The starting design was an antibody Fv modelled against a largely helical surface of a bacterial WXG100 family type VII secretion target. All structures and binding outcomes described here were predictions, with no measurements behind them.

Target: MAQAIMDPEEVRRFAKELKRFNDDVQTKASALQARFSALSATWQDQEHEKFAEEFITTMKVIKKFTEISEKHTPFLLRKAQRIEEYLDQR

Starting design: VH: QVELVQSGAEVKKPGESLKISCKGSGYTFAKYTIGWVRQAPGKGLEWMGEIDLELDIIEYSPSFQGQVTISADKSISTAYLQWSSLKASDTAMYYCARSYRPGSYSYYWGQGTLVTVSS VL: DIALTQPASVSGSPGQSITISCTGTSSDIGATNLVSWYQQHPGKAPKLMIYEASKRPSGVSNRFSGSKSGNTASLTISGLQAEDEADYYCSSIDILTLLTVFGGGTKLTVL

Modelled complex:
Amino acid sequence: MAQAIMDPEEVRRFAKELKRFNDDVQTKASALQARFSALSATWQDQEHEKFAEEFITTMKVIKKFTEISEKHTPFLLRKAQRIEEYLDQR
Amino acid sequence: QVELVQSGAEVKKPGESLKISCKGSGYTFAKYTIGWVRQAPGKGLEWMGEIDLELDIIEYSPSFQGQVTISADKSISTAYLQWSSLKASDTAMYYCARSYRPGSYSYYWGQGTLVTVSS
Amino acid sequence: DIALTQPASVSGSPGQSITISCTGTSSDIGATNLVSWYQQHPGKAPKLMIYEASKRPSGVSNRFSGSKSGNTASLTISGLQAEDEADYYCSSIDILTLLTVFGGGTKLTVL
């Protein structure tokens, strides 16, 4: 008979992977924002205007995604700790 | 005809809560962004933050983060600006303004809501 | 935050042309053409005069024109009239913070 008990170390591993992914997304998004700022030195026509609006919107969506996703890390770590406390009480 | 109508003037004491409103009409409310702008007496315009109603994204100026709450009720085409505890320094005119996307211009503005906070 | 610098005041006589500057950085004025100019008379809500650096909305006189070069945007009012006396604000978005910024405002006096 196998009990369905989550391994707290596997939960912590996933939480760390998720945090690294979220940090990487933010870093790459910020790099694109800086690159776009520099691009305007050679490109500022009407098509740049429309692209800029879409680009700003896209960056805000990514920021919102990472803000929401960042809440998963402390949740998963707290879950892992609760599992360990349960297992230690056996 | 696009119109933004704000709630009436408020006179409050420090520590009181307040929620002011901005009702949009004449357009699809949920497709646009509503921004909030503060103007203290004799001072310039300050962008406080905005709510993109299509994407449900709220942004705050760092100066106002944690100081106010921006929200909306799409079912009645109304955006809100709210304080949990007013300070005398919150005395100002507050405008709402509509833009299509974050960071774009605002052609339509509300008439303003004067908030006075004094003891 | 204030990220855009405007002169505190400018003045001119009826019929003259005046220019109001709005200086930012490579991450706002320099990064996009998403620059707006607003006129505000005392006790009134702001009115959009220029959008996307140089475009006029319907109903705005062609005496108002906008331009930008590098990190500076400019509003030019030609054929100055008494009713042009107002406060003027520029606005842009900072591509690094994704936040809207206003200039500090310029009081235009018509002599």

Binder residues carry the prefix HC (heavy chain) or LC (light chain), and unprefixed residues belong to the target. Numbering is sequential along each chain rather than by an antibody scheme.

CDR-H2 faced a basic patch, where HC E50 formed a salt bridge with K60, HC E59 paired with K60 and K63, and HC I57 rested against K60, V61 and K64. CDR-L3 covered a more hydrophobic stretch, with LC I93 and LC I95 meeting at I56 and LC L98 lying on M59 and K60. CDR-L1 ran past S37, Q44 and H48 to the acidic pair E49 and E53. There, LC K55 formed a salt bridge with E49, HC R101 touched E53, and LC E52 sat near both carboxylates.

## Mutant 1

HC R101S/LC T32F/LC L34F had a negative predicted effect, leaving the starting design as the current lead. HC R101 and LC L34 had contacted E53, while LC T32 lay against H48 and A52. The mutant could not be placed reliably. Two nearby phenylalanines may have crowded CDR-L1, but their effect was inseparable from losing the arginine.

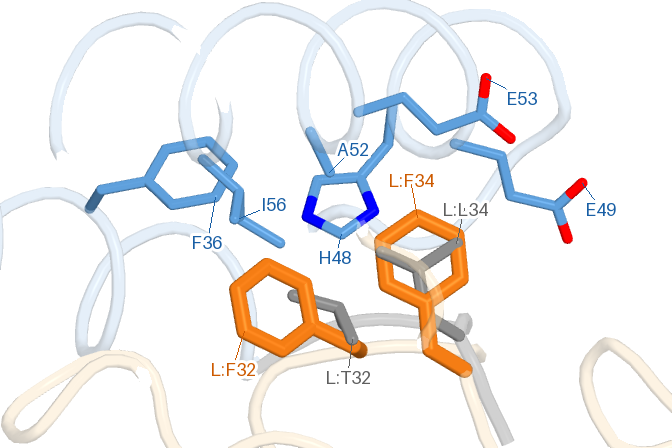
LC T32F/LC L34F near target H48, A52, E53 and I56, with old side chains in gray, new ones in orange and target residues in blue. Dashes in these pictures mark polar contacts in a single prediction; the discussion ignores those that don't recur across predictions.

## Mutant 2

The predicted effect of LC L34F/LC E52Y was positive, and this mutant became the current lead. Where leucine had met only E53, LC F34 spread across A52, E53 and I56. LC Y52 replaced a carboxylate near the acidic pair with a ring that lay on E49 and hydrogen-bonded to E53. Broader packing and less repulsion plausibly outweighed the lost contact between LC T32 and A52.

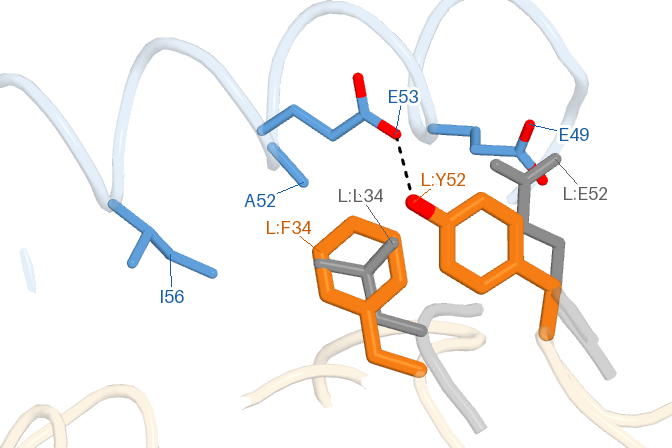
LC L34F/LC E52Y with target E49, A52, E53 and I56.

## Mutant 3

For HC I57Y/HC S99T, the predicted effect was negative. HC Y57 kept the K64 contact but exchanged K60 and V61 for K63, and LC T32 lost H48. HC position 99 made no consistent contact with either side chain. The altered packing or an indirect change in CDR-H3 could have been responsible.

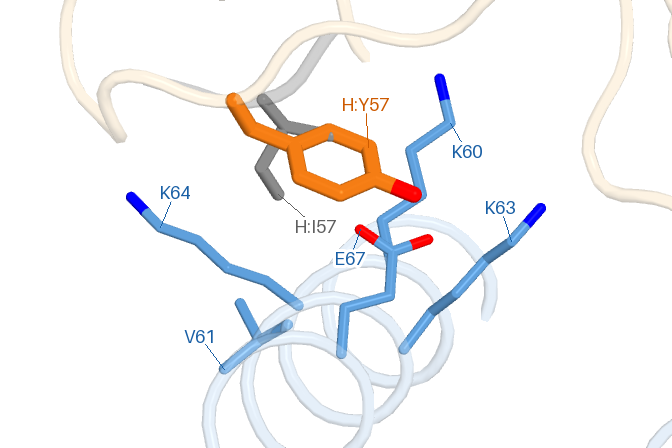
HC I57Y with target K60, V61, K63, K64 and E67.

## Mutant 4

HC R101T/LC Y52E/LC L96I gave a negative predicted effect. HC T101 still touched E53 but lacked the salt bridge that arginine made in the current lead. LC E52 put an acid back beside E49, and LC T32 lost H48. Since LC I96 preserved the contacts with Q33 and A34, poorer charge matching seemed the likelier cause.

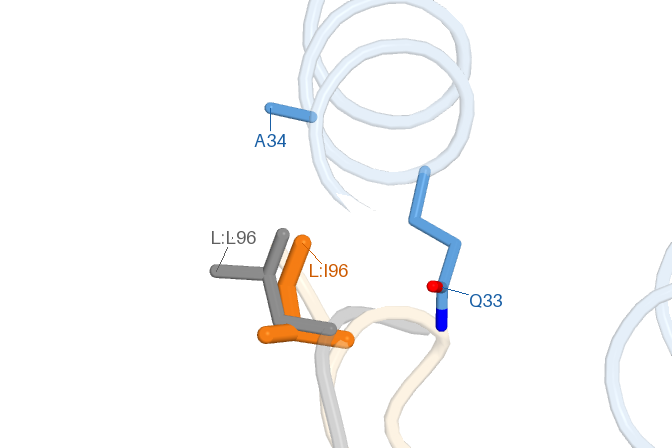
LC L96I beside target Q33 and A34.

## Mutant 5

With LC F34L/LC Y52R, the predicted effect was negative. Both rings covering E49, A52, E53 and I56 were removed, and no dependable binding geometry emerged. Arginine might be expected to suit this acidic surface, but its charge apparently did not compensate for the combined loss.

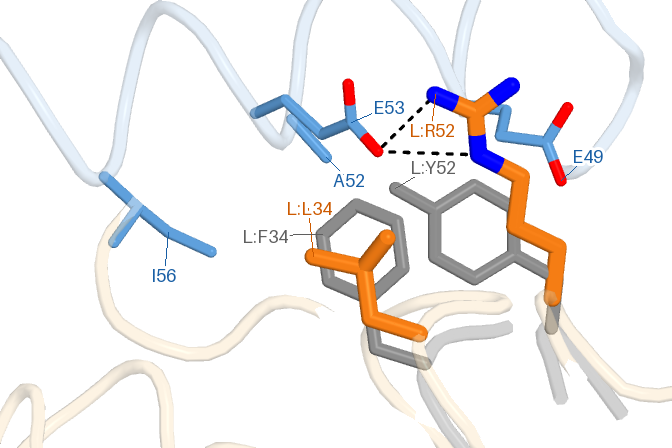
LC F34L/LC Y52R with target E49, A52, E53 and I56.

## Mutant 6

HC L55D/LC L98I had a strongly negative predicted effect. HC L55 had only grazed T57, V61 and K64, whereas LC L98 had rested on M59 and K60. The new contacts were uncertain. A charge near hydrophobic V61, or isoleucine's branching close to the backbone, may have fitted poorly.

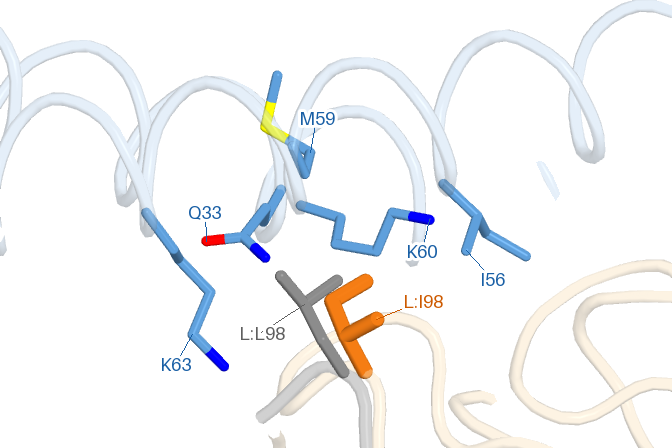
LC L98I near target I56, M59, K60 and K63.

## Mutant 7

The predicted effect of HC P102E/LC F34W was strongly negative. HC P102 had contacted I56 and K60, adjoining the surface covered by LC F34. With no reliable model of the complex, crowding by tryptophan and an added acid near E53 remained only possible explanations.

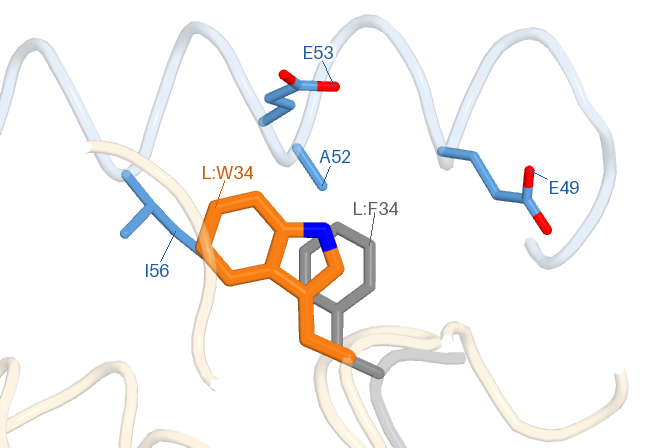
LC F34W with target E49, A52, E53 and I56.

## Mutant 8

LC F34R/LC I93V produced a strongly negative predicted effect. Both original side chains had lain against I56. The mutant's placement was unresolved, but exchanging a ring for a charged group while shortening the isoleucine probably reduced hydrophobic coverage there.

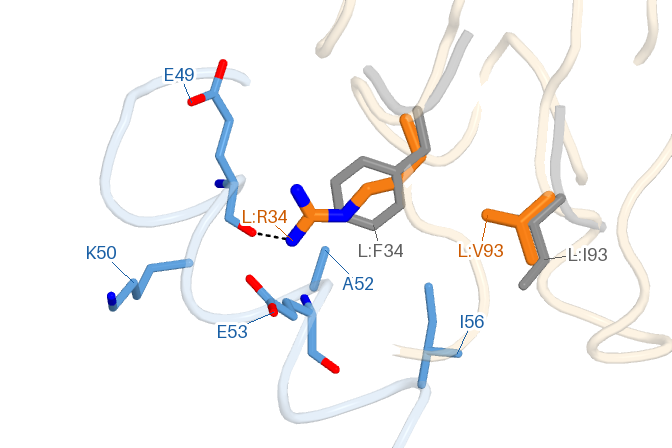
LC F34R/LC I93V with target E49, K50, A52, E53 and I56.

## Mutant 9

For HC E50D/LC T32N, the predicted effect was negative. HC E50 had paired with K60 and LC T32 had touched H48, but their replacements could not be positioned with confidence. Aspartate retained the charge on a shorter side chain and may have reached K60 less easily.

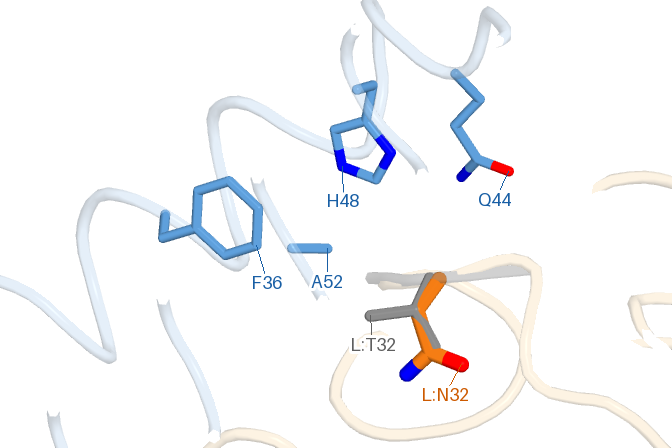
LC T32N among target F36, Q44, H48 and A52.

## Mutant 10

HC E59A/HC Y100R had a positive predicted effect, and both substitutions entered the current lead. Alanine gave up the salt bridge to K63, HC position 100 made no persistent contact before or after, and LC T32 lost H48. The contacts did not explain the gain, although the K63 salt bridge was evidently dispensable in this combination.

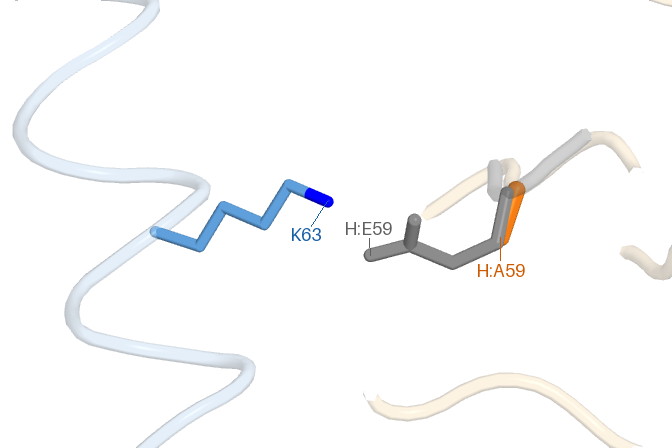
HC E59A beside target K63.

## Mutant 11

The predicted effect of LC F34L/LC L98F was strongly negative. LC F34 had by now covered E49, A52, E53 and I56, and LC L98 had lain on M59 and K60. No trustworthy arrangement was obtained. Leucine may have underfilled the first site, or phenylalanine overfilled the second.

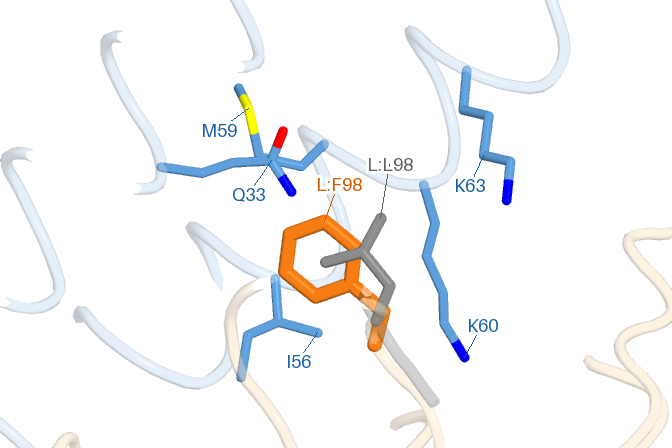
LC L98F near target I56, M59, K60 and K63.

## Mutant 12

HC P102S/LC F34R gave a negative predicted effect. HC S102 kept the I56 contact and added a hydrogen bond to T57. LC R34 formed a salt bridge with E53 but no longer covered E49, A52 or I56. Hydrogen bonds from the LC A31 backbone to H48 and from LC Y52 to E53 also disappeared. The new polar contacts apparently failed to offset these losses.

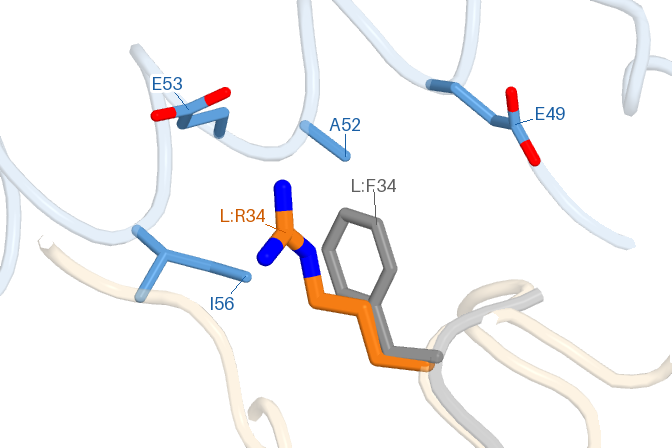
LC F34R with target E49, A52, E53 and I56.

## Mutant 13

With HC K31D/HC I57Y, the predicted effect was positive, giving a new current lead. HC Y57 lay along K60 and K63, where isoleucine had met K60 and K64. HC position 31 had no stable contact in either form, though its charge reversal could have acted at a distance. Aromatic rings can pack well against lysine's hydrocarbon stem, but HC I57Y had also appeared in mutant 3, so the accompanying substitution or the background probably mattered.

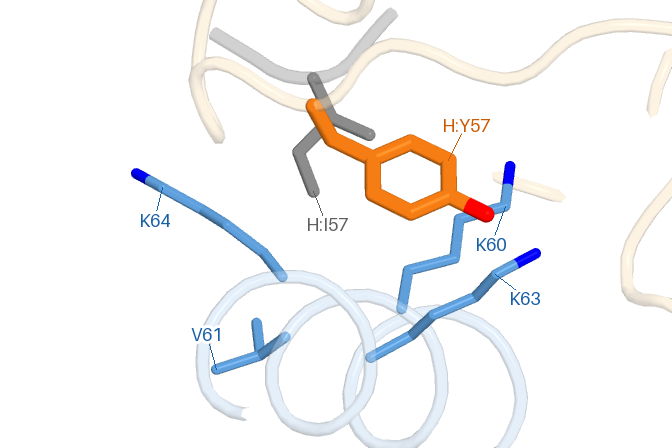
HC I57Y with target K60, V61, K63 and K64.

## Mutant 14

HC E50Y/LC F34K had a strongly negative predicted effect. It removed both the acid paired with K60 and the ring spanning E49, A52, E53 and I56. The complex could not be modelled reliably, and either loss could have contributed.

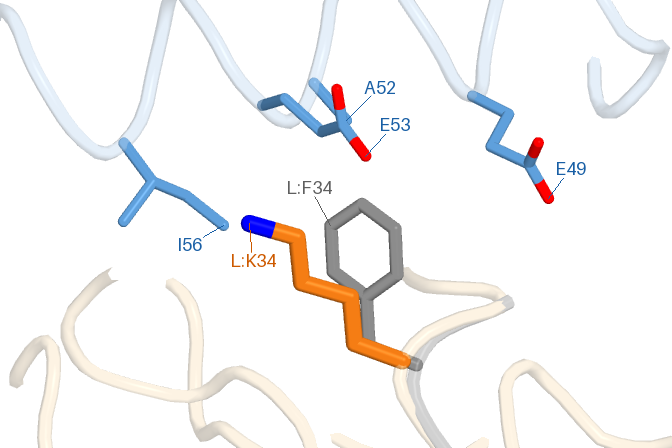
LC F34K, laid onto the earlier design's pose, with target E49, A52, E53 and I56.

## Mutant 15

For HC Y57I/LC Y52E/LC L96I, the predicted effect was negative. HC I57 contacted K60, V61 and K64 instead of K60 and K63. LC I96 retained Q33 and A34, while LC I95 lost F55. As in mutant 4, LC E52 gave up tyrosine's packing and hydrogen bond and placed a like charge near E49, suggesting a shared cause that neither mutant isolated.

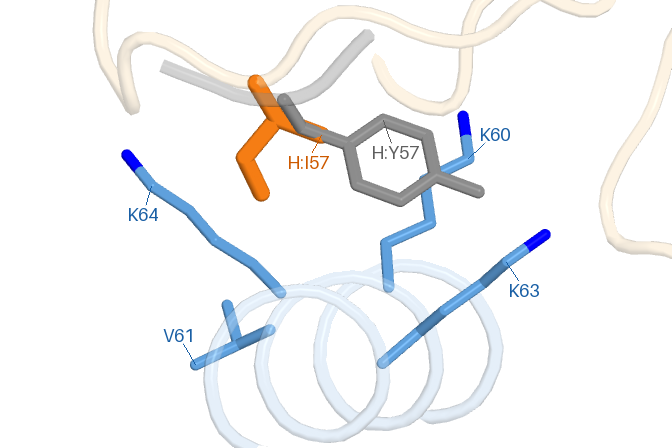
HC Y57I with target K60, V61, K63 and K64.

## Mutant 16

The predicted effect of HC L55F/HC R101H/LC I93L was strongly negative. In the current lead, HC L55 touched V61 and made a backbone hydrogen bond with K64, LC I93 met I56, and HC R101 had no consistent partner. The mutant's position was uncertain, but reshaping two hydrophobic contacts may have spoiled the fit.

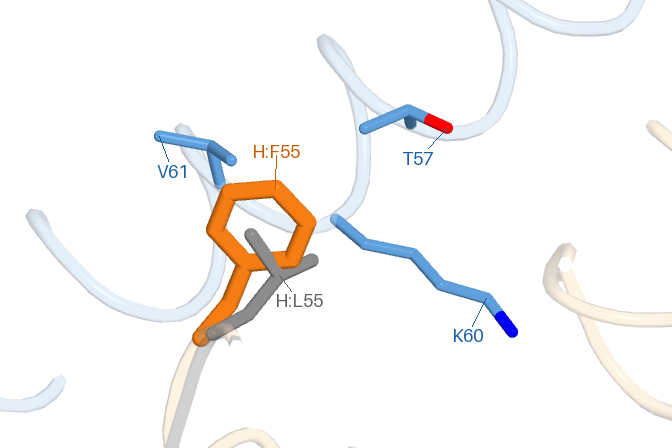
HC L55F near target T57, K60 and V61.

## Mutant 17

HC I58Y/HC P102E/LC L96Q had a positive predicted effect and became the current lead. LC Q96 kept the backbone hydrogen bond to Q33 and traded leucine's packing for hydrogen bonds to S30 and the backbones of S30 and A34. HC Y58, like isoleucine, only brushed E67. HC E102 retained proline's contacts with E53 and I56 but brought a like charge near E53.

Elsewhere, salt bridges appeared between HC R100 and E53 and between HC D56 and K64. Backbone hydrogen bonds from HC L55 to K64 and LC S26 to S37 were lost, as was the LC F34 contact with E49. The new polar interactions may have outweighed these costs, with HC R100, absent from mutant 7, perhaps offsetting the added acid.

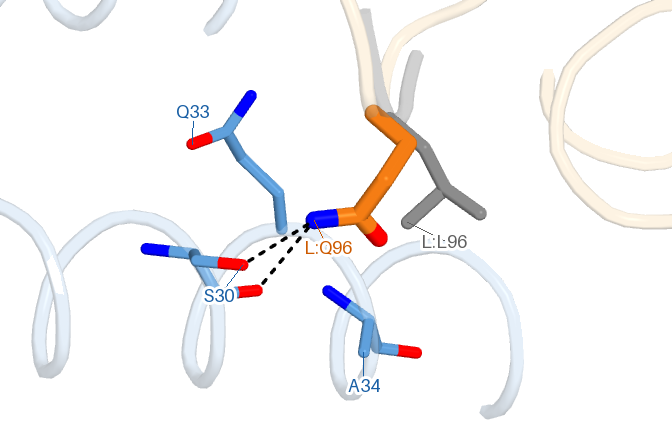
LC L96Q with target S30, Q33 and A34.

## Final design and target preferences

Mutant 17 was the best design overall, carrying HC K31D/I57Y/I58Y/E59A/Y100R/P102E and LC L34F/E52Y/L96Q. Their combined predicted effect relative to the start was strongly positive, and the interface was modelled with moderate confidence.

Final design: VH: QVELVQSGAEVKKPGESLKISCKGSGYTFADYTIGWVRQAPGKGLEWMGEIDLELDYYAYSPSFQGQVTISADKSISTAYLQWSSLKASDTAMYYCARSRREGSYSYYWGQGTLVTVSS VL: DIALTQPASVSGSPGQSITISCTGTSSDIGATNFVSWYQQHPGKAPKLMIYYASKRPSGVSNRFSGSKSGNTASLTISGLQAEDEADYYCSSIDIQTLLTVFGGGTKLTVL

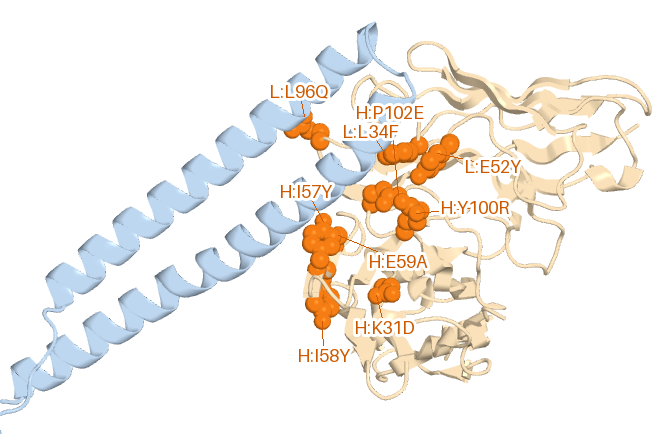
The final complex, with the target in pale blue, the binder in pale orange and side chains that differ from the start as orange spheres.

Because every mutant combined substitutions, preferences at single positions remained inferences. The predictions favored phenylalanine at LC 34 across A52, E53 and I56, with aliphatic LC I93, LC I95 and LC L98 covering F36, I56 and M59. At E49 and E53, they favored neutral hydrogen-bonding partners (LC N33, LC Y52) supported by basic ones (LC K55, HC R100). The target's lysines were best matched by HC E50 at K60, HC D56 at K64 and the HC Y57 ring along K60 and K63, while polar LC Q96 suited the edge near S30.

The predictions disfavored combinations that put a charged residue at LC 52, replaced LC F34 with leucine, tryptophan or a basic residue, or altered HC E50, HC L55, HC R101, LC I93 or LC L98, even conservatively. Overall, they favored closely fitted hydrophobic packing around I56, with complementary charges arranged beside it.